Biochemist: A lone phenylalanine, the only aromatic residue at this site, sits in a loop near the start of the target, phosphoribosyl-AMP cyclohydrolase.

The target sequence is MEEFDVDLDFGGAGHTDDGDGLVAVIAQDADSRDVLMLAYATREAVARTATTGRAHYYSRSRDELWEKGATSGNTQSVDEIRVDCDGDALLYLVAQTGGACHTGHESCFHRTLDGDTVGDQVFDPDDAY

The starting minibinder, 82 residues long, is QLSKFEIKKERYKKNVYLLFVRDKETNLRYLFVIDKNGITGSEYKQKSSSFRPTKLSQKEIDEFLEKNPEIKKVVKELEALQ

Co-folded model of the target and the binder:
């Protein structure tokens, strides 16, 4: 019996400090279809996402599993998980509460390469973080 | 003699277990995460690159385990390892 019913390549996006394999994760708003953020997940993070309905990721900088929005309230309710063709990236289709970015923006992709800002700031980051 | 279920236990780390279950008759699949805080679970259908788990409430998990003592025994064994 294959776990998750697809060939996931945990490790295709690197490893944790303890050697656990990672996959990349794109979060996309299920309604607007906006890309919200790019993060990483271990096998545990994906399993907890599946069984709780709340997006879980792995923070490389903090070396820990985290549930998006557990402290701030800016949670992601996961409607569907899709797998890229190589099995090393996932797409979380989410209902985002508040904004996905710690800057207060709906999306973490709110800066253009030439330094402009696009998209909406939906909360004051000084009040939430 | 053969179980109604295909069961795979995985110790992910010292206090975290993943339990994968497939009902051989219906082909429904279940994933449980078991740790010191309890159990969470979802059901899902096998197929495709798309995965839409249906989260099970605690009541639904309890009812599933009462109906399926083979699985309940495995869950209790994993809980005892905490």
């Amino acid at each position: 019996m294959e776990e998750f019913d697809v060939d996931l390549d945990f490790g295709g996006a690197g490893h944790t400090d303890d050697g656990d394999g990672l996959v990349a994760v794109i979060a996309q708003d299920a309604d607007s279809r906006d890309v919200l953020m790019l993060a990483y997940a271990t096998r545990e993070a994906v399993a907890r996402t599946a069984t709780t309905g709340r997006a879980h990721y792995y923070s490389r900088s903090r070396d820990e599993l985290w549930e998006k929005g557990a402290t701030s309230g800016n949670t992601q309710s996961v409607d569907e998980i899709r797998v890229d063709c190589d099995g090393d990236a996932l797409l979380y289709l989410v209902a985002q509460t508040g904004g996905a970015c710690h800057t207060g923006h709906e999306s973490c992709f709110h800066r253009t390469l030439d330094g402009d800002t696009v998209g909406d700031q939906v909360f004051d980051p000084d009040d939430a973080y | 003699q053969l179980s109604k279920f295909e069961i795979k236990k995985e110790r992910y780390k010292k206090n975290v277990y993943l339990l994968f279950v497939r009902d051989k008759e219906t082909n429904l699949r279940y994933l449980f995460v078991i740790d010191k805080n309890g159990i969470t679970g979802s059901e899902y259908k096998q197929k495709s690159s798309s995965f839409r788990p249906t989260k099970l409430s605690q009541k639904e998990i309890d009812e599933f385990l009462e109906k399926n003592p083979e699985i309940k025994k495995v869950v209790k064994e994993l809980e005892a390892l905490q």

How do the two meet?

Structural biologist: The binder lays four strands and a loop against that phenylalanine, F4, the target helix running from R43 to T52, and a target strand carrying E80 and I81. Every structure and binding outcome here comes from computation, with nothing measured.

Biochemist: Each variant is made from the running best and compared with it. What do the binder swaps K8->L and T40->K do?

Structural biologist: They give a large predicted loss. Originally, K8 in the first strand forms a salt bridge with the target's E3, while T40 in the fourth hydrogen-bonds to the target's T51 and rests against T52. The variant has no reliable pose, and neither swap can be singled out.

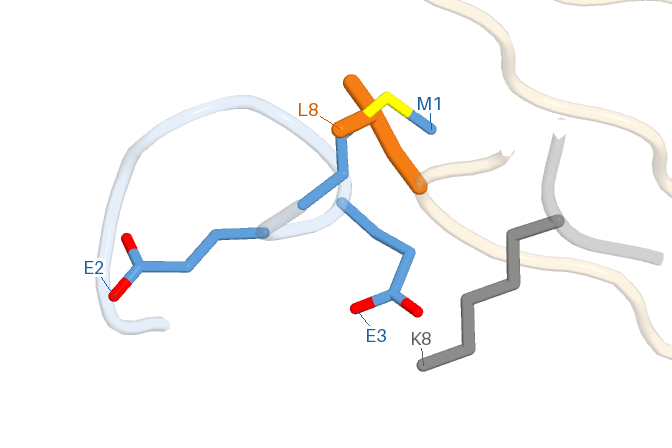
K8->L near the target's M1, E2 and E3, overlaid on the earlier pose, with the old side chain gray, the new one orange and target residues blue. Only one of the repeated predictions is pictured each time, with dashes for its possible hydrogen bonds; only those that persist from model to model count as bonds in the text.

Biochemist: What about Y12->H in the first strand with S42->V in the fourth?

Structural biologist: That variant outperforms the start in silico and becomes the running best, keeping both swaps. H12 still lies against the target's R43 and E44, without the tyrosine's hydrogen bond to D20. V42 trades a hydrogen bond to the target's A50 backbone for packing against A50 and T51. The binder's K13 also switches its salt bridge from the target's E44 to D18. This comparison cannot divide the credit.

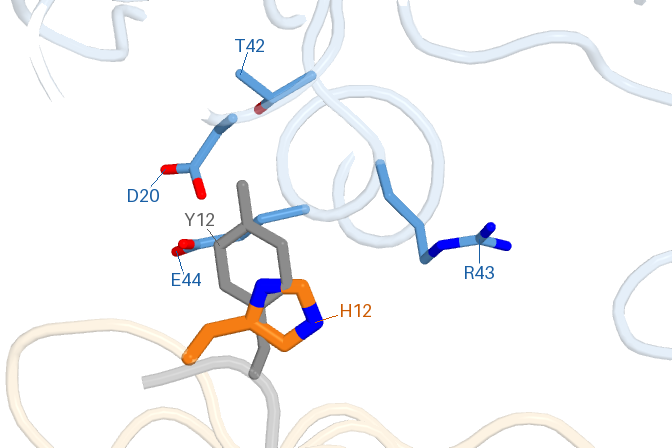
Y12->H beside the target's D20, T42, R43 and E44.

Biochemist: And F20->L in the second strand, with R52->I in the loop?

Structural biologist: The predicted effect is strongly negative. F20 spans the target's M1, E3 and F4, whereas the smaller leucine reaches only F4. Isoleucine still touches the target's E80 but cannot replace arginine's salt bridge to it. Either change could be costly.

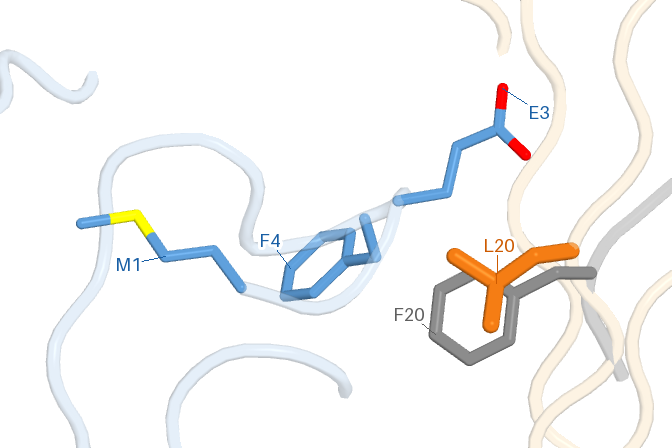
F20->L with the target's M1, E3 and F4.

Biochemist: How does G41->N fare in the fourth strand?

Structural biologist: It is expected to be a much weaker binder. The glycine only grazes the target's T51, and with asparagine no dependable pose emerges. Perhaps there is no room for a side chain, or the strand needs glycine's backbone freedom.

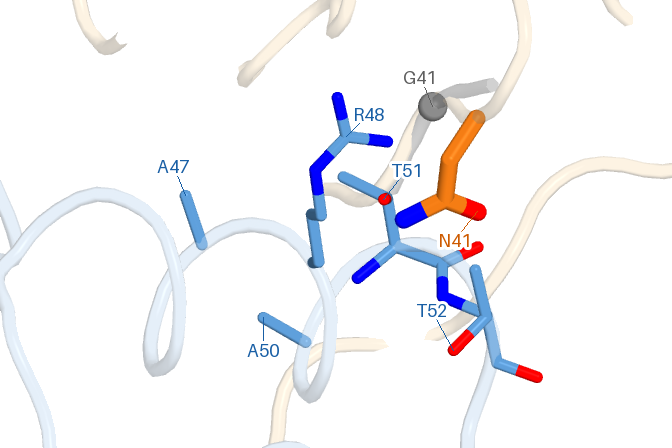
G41->N overlaid on the earlier pose, near the target's A47, A50, T51 and T52.

Biochemist: What happens with V42->S, restoring the original residue?

Structural biologist: The predicted effect is about neutral, so V42 stays. Serine recovers the hydrogen bond to the target's A50 backbone in place of valine's packing on A50 and T51. Since undoing this swap changes little, the earlier gain probably owes more to H12.

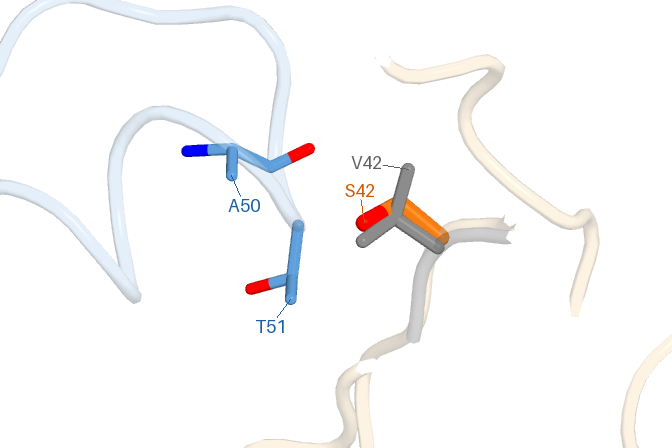
V42->S beside the target's A50 and T51.

Biochemist: Suppose K8->W comes with F51->Y in the loop.

Structural biologist: Together they are predicted to destabilize the complex. Tryptophan touches the target's M1, but the salt bridge to E3 is gone. The binder's F51 nestles against the target's A50 and I81 and makes a backbone-to-backbone hydrogen bond with I81; tyrosine gives these up and contacts F4. Its hydroxyl may suit that nonpolar spot poorly, though both swaps remove interactions.

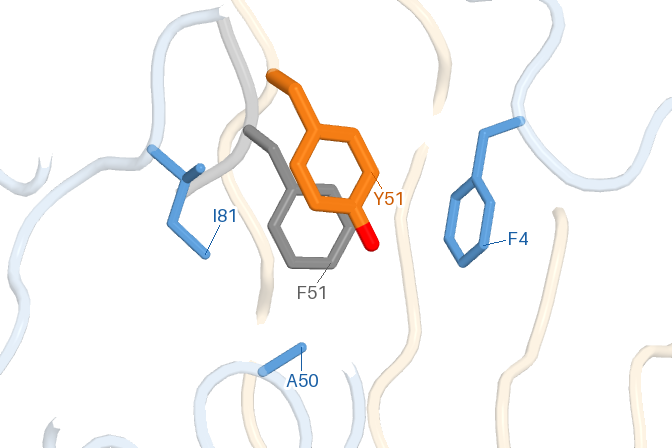
F51->Y among the target's F4, A50 and I81.

Biochemist: And K8->I by itself?

Structural biologist: It underperforms badly in silico. Isoleucine cannot pair with the target's E3, and the model finds no convincing pose. Leucine, tryptophan and isoleucine all remove the charge, and all appear in predicted losses, which suggests that the salt bridge matters.

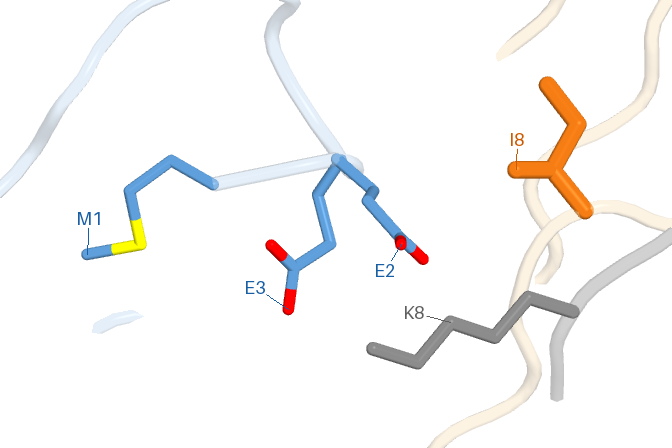
K8->I near the target's M1, E2 and E3.

Biochemist: What comes of Y44->V in the fourth strand and V75->I in the second helix?

Structural biologist: The result is a predicted loss. The binder's Y44 leans on the target's F4, while valine hardly reaches F4 or D5. Position 75 makes no lasting target contact with either side chain. Lost aromatic packing is the likelier cause, although an effect on the binder's fold remains possible.

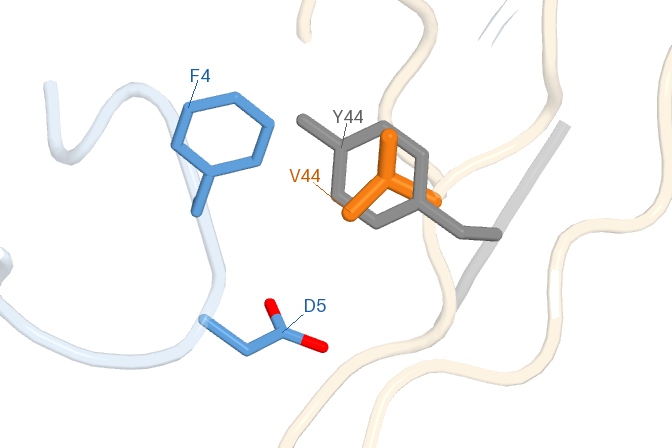
Y44->V with the target's F4 and D5.

Biochemist: What does F51->Q do alone?

Structural biologist: It is predicted to destabilize the complex severely. Glutamine holds no steady contact with the target, so the packing on A50 and I81 and the backbone bond to I81 all vanish. The phenyl ring apparently seats the loop so that its backbone can pair with the target's strand.

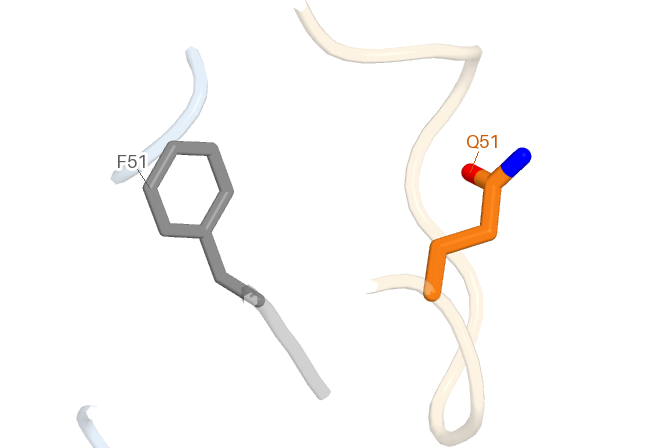
F51->Q, with the old binder overlaid on the new pose and no target residue near enough to draw.

Biochemist: How about Q46->K, in the same loop?

Structural biologist: That variant is expected to be a weaker binder. Lysine keeps glutamine's contact with the target's D5 and adds a hydrogen bond through its backbone, but forms no salt bridge. Elsewhere, the binder's Y44 gains a hydrogen bond to the target's E3 backbone, and the binder's R29 loses one to the E2 backbone. These exchanges don't clearly explain the result.

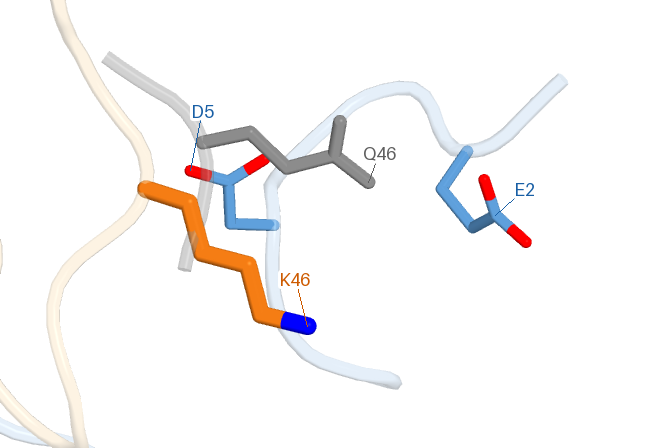
Q46->K beside the target's E2 and D5.

Biochemist: And Y44->F together with R52->Y?

Structural biologist: The pair underperforms in silico. F44 preserves the packing on the target's F4. Y52 stays against the target's E80, but with a hydrogen bond replacing the salt bridge, and the binder's F51 slips off the target's A50. I suspect the missing charge, though the swaps aren't separated.

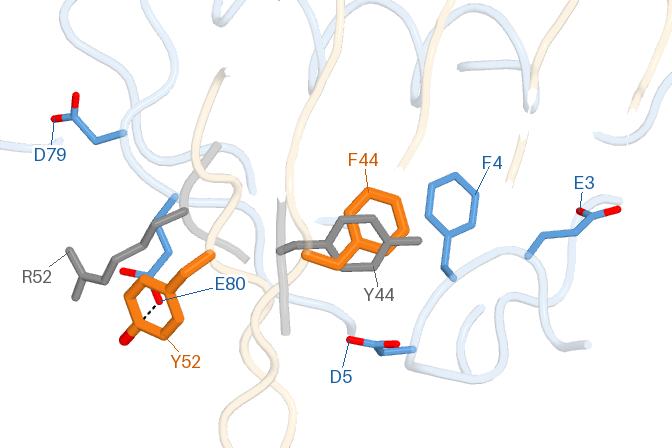
R52->Y and Y44->F with the target's E3, F4, D5, D79 and E80.

Biochemist: Further along the loop, what about P53->R?

Structural biologist: Its predicted effect is negative. Proline sits against the target's A50 and V78. Arginine keeps the A50 contact and hydrogen-bonds to the V78 backbone instead of packing there, while the binder's Q46 leaves the target's D5. A compact, rigid ring may hold this loop better than a long, flexible chain.

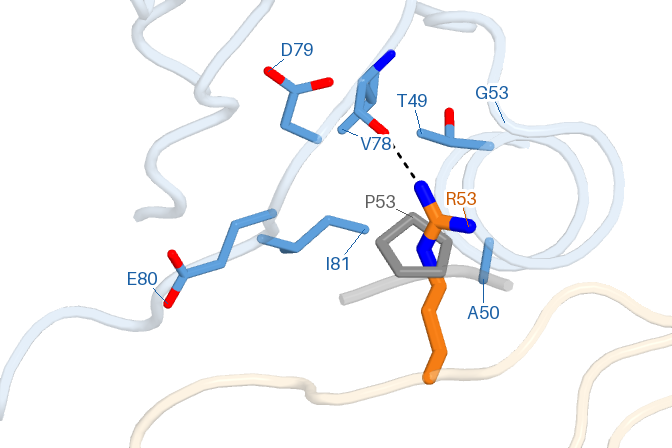
P53->R near the target's A50, V78, E80 and I81.

Biochemist: Back in the first strand, how does K13->N do?

Structural biologist: It brings a predicted loss. In the running best, K13 forms salt bridges with the target's D18 and D20. The shorter, neutral asparagine hydrogen-bonds to the target's E44 instead, probably a poor exchange for a positive charge between aspartates.

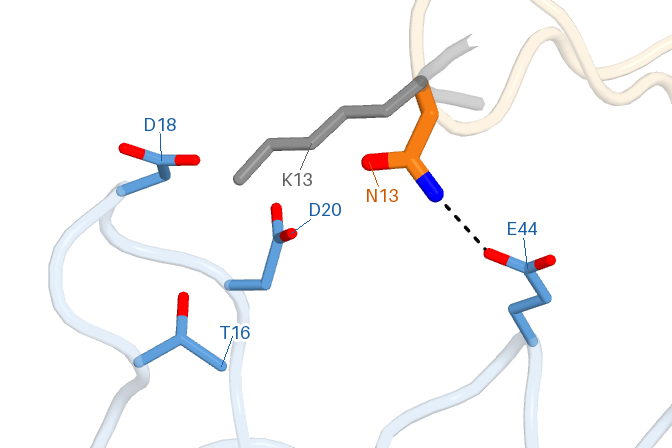
K13->N with the target's D18, D20 and E44.

Biochemist: What if P53->R is combined with D35->E in the third strand?

Structural biologist: Then the predicted loss is large. E35 retains aspartate's salt bridge to the target's R48, while R53 contacts only the target's A50. The binder's V16, R29 and F51 also lose contacts with the target's E44, E2 and A50, respectively. As this falls further than P53->R alone, the longer acid may add strain even with its salt bridge intact.

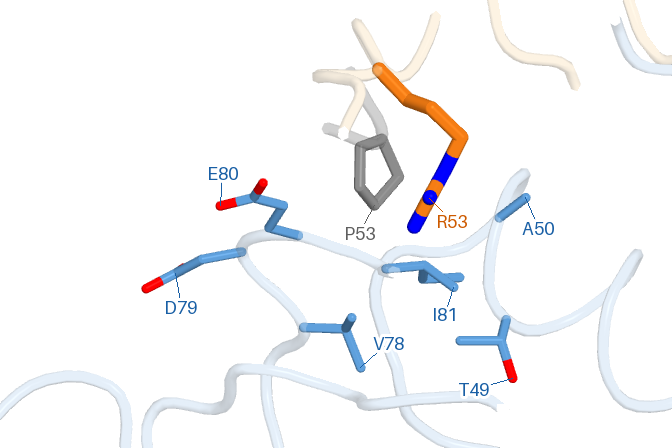
P53->R near the target's A50, V78, D79 and I81.

Biochemist: And S49->D in the loop?

Structural biologist: The prediction is essentially unchanged, and the swap isn't kept. Serine merely brushes the target's I81, R82 and V83. Aspartate does likewise, also skimming V6, and makes no salt bridge with R82. This position seems peripheral.

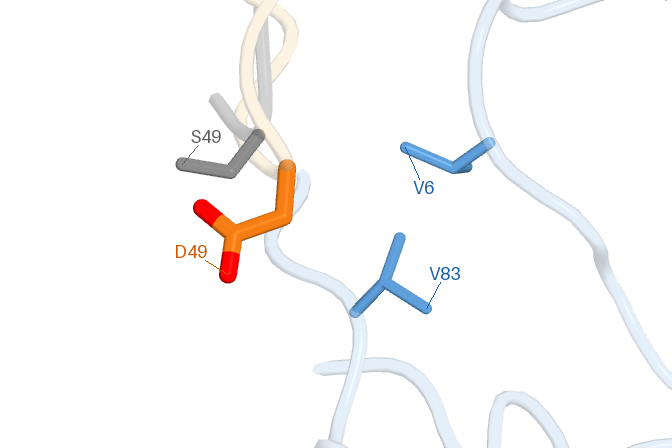
S49->D near the target's V6 and V83.

Biochemist: What does K55->P do in that loop?

Structural biologist: It is predicted to stabilize the complex greatly, and it joins H12 and V42 in the new running best. Lysine touches the target's T52 but puts a positive charge near the target's R54. Proline removes that charge and fits against the target's T51, T52 and G53, where the helix ends. Less repulsion, broader packing and a stiffer loop could all contribute, apparently outweighing a few contacts lost elsewhere.

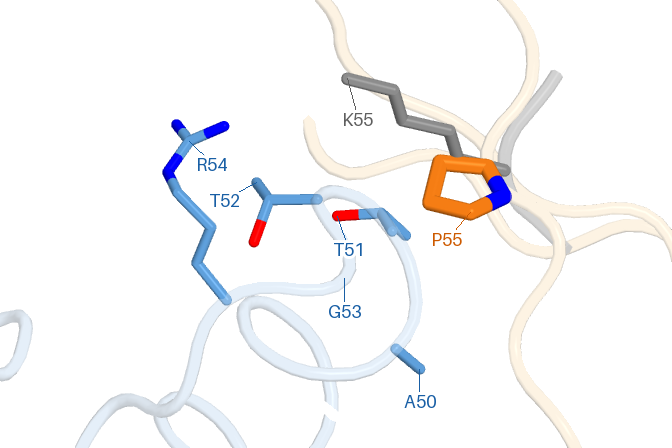
K55->P against the target's T51, T52, G53 and R54.

Biochemist: From there, what about E6->Q in the first strand and L18->K in the second?

Structural biologist: That variant is expected to be a far weaker binder. In the running best, E6 hydrogen-bonds to the target's M1 backbone, and L18 covers the target's A47. With both swapped, no trustworthy pose remains. Burying lysine against an alanine looks the more disruptive change, but that is an inference.

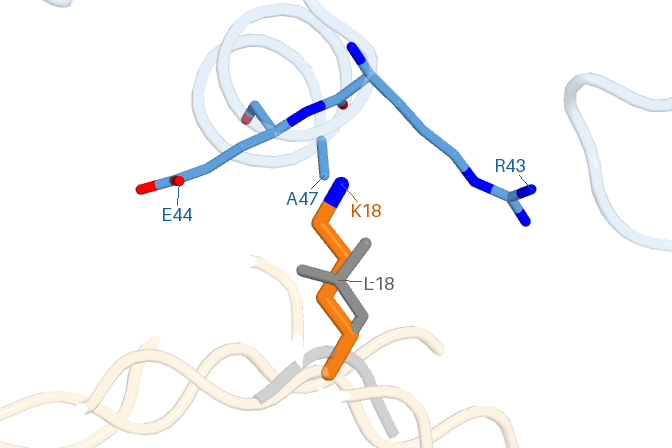
L18->K overlaid on the earlier pose, near the target's R43, E44 and A47.

Biochemist: How does V42->S fare with P55 present?

Structural biologist: This time it underperforms in silico. Serine again hydrogen-bonds to the target's A50 backbone and here touches T51, but lacks valine's packing on A50. The binder's R29 also loses its bond to the target's E2 backbone. The same swap was neutral earlier, so valine's value seems to depend on its surroundings.

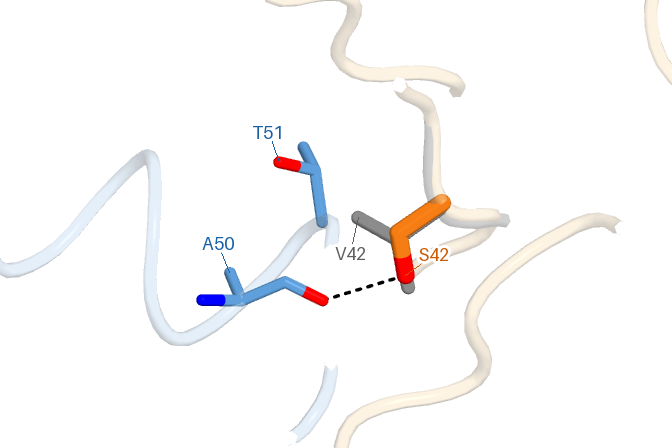
V42->S with the target's A50 and T51.

Biochemist: And F20->L combined with F51->R?

Structural biologist: The predicted effect is heavily negative. L20 touches only the target's E3, giving up M1 and F4. R51 has no persistent target contact, whereas phenylalanine meets the target's F4, A50 and I81. The binder's K8 also loses its salt bridge to the target's E3. Both rings around F4 go at once, so the blame can't be divided.

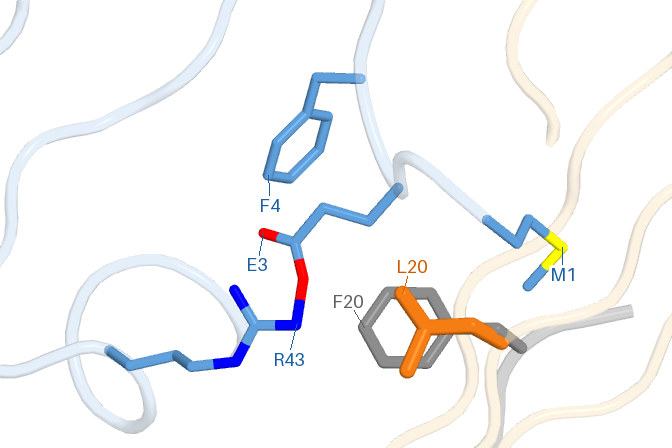
F20->L near the target's M1, E3, F4 and R43.

Biochemist: Which design comes out best overall?

Structural biologist: The one carrying Y12->H, S42->V and K55->P. It far outperforms the start in silico, and its interface is modelled with confidence.

Its sequence is QLSKFEIKKERHKKNVYLLFVRDKETNLRYLFVIDKNGITGVEYKQKSSSFRPTPLSQKEIDEFLEKNPEIKKVVKELEALQ

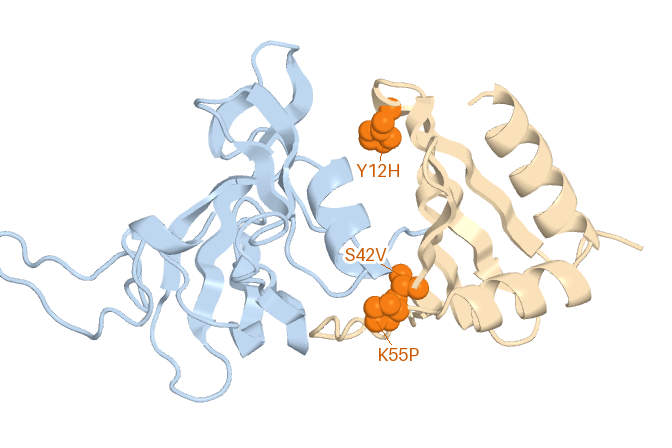
The whole final complex, with the target pale blue, the binder pale orange and the side chains that differ from the start as orange spheres.

Biochemist: So what does this target want from a binder?

Structural biologist: The predictions favor a nonpolar center. The binder's aromatic F20, Y44 and F51 surround the target's F4, with F51 also reaching the target's A50 and I81. The binder's L18, L31, V33 and V42 cover the target helix around A47, A50 and T51, and the binder's T40 hydrogen-bonds to T51. Prolines at binder positions 53 and 55 fit near that helix's end. Histidine is favored over tyrosine at 12, though the contacts don't show why.

Around the rim, the models favor matched charges: the binder's K8 with the target's E3, K13 with the target's D18 and D20, R52 with the target's E80, and the binder's E10 and D35 with the target's R43 and R48. They argue against neutralizing those lysines, replacing G41 with something bulkier, putting a polar residue at binder position 51, or placing a positive charge near the target's R54. More tentatively, since those swaps come in pairs, they disfavor shrinking the aromatics at 20 and 44, charging position 18 or neutralizing R52.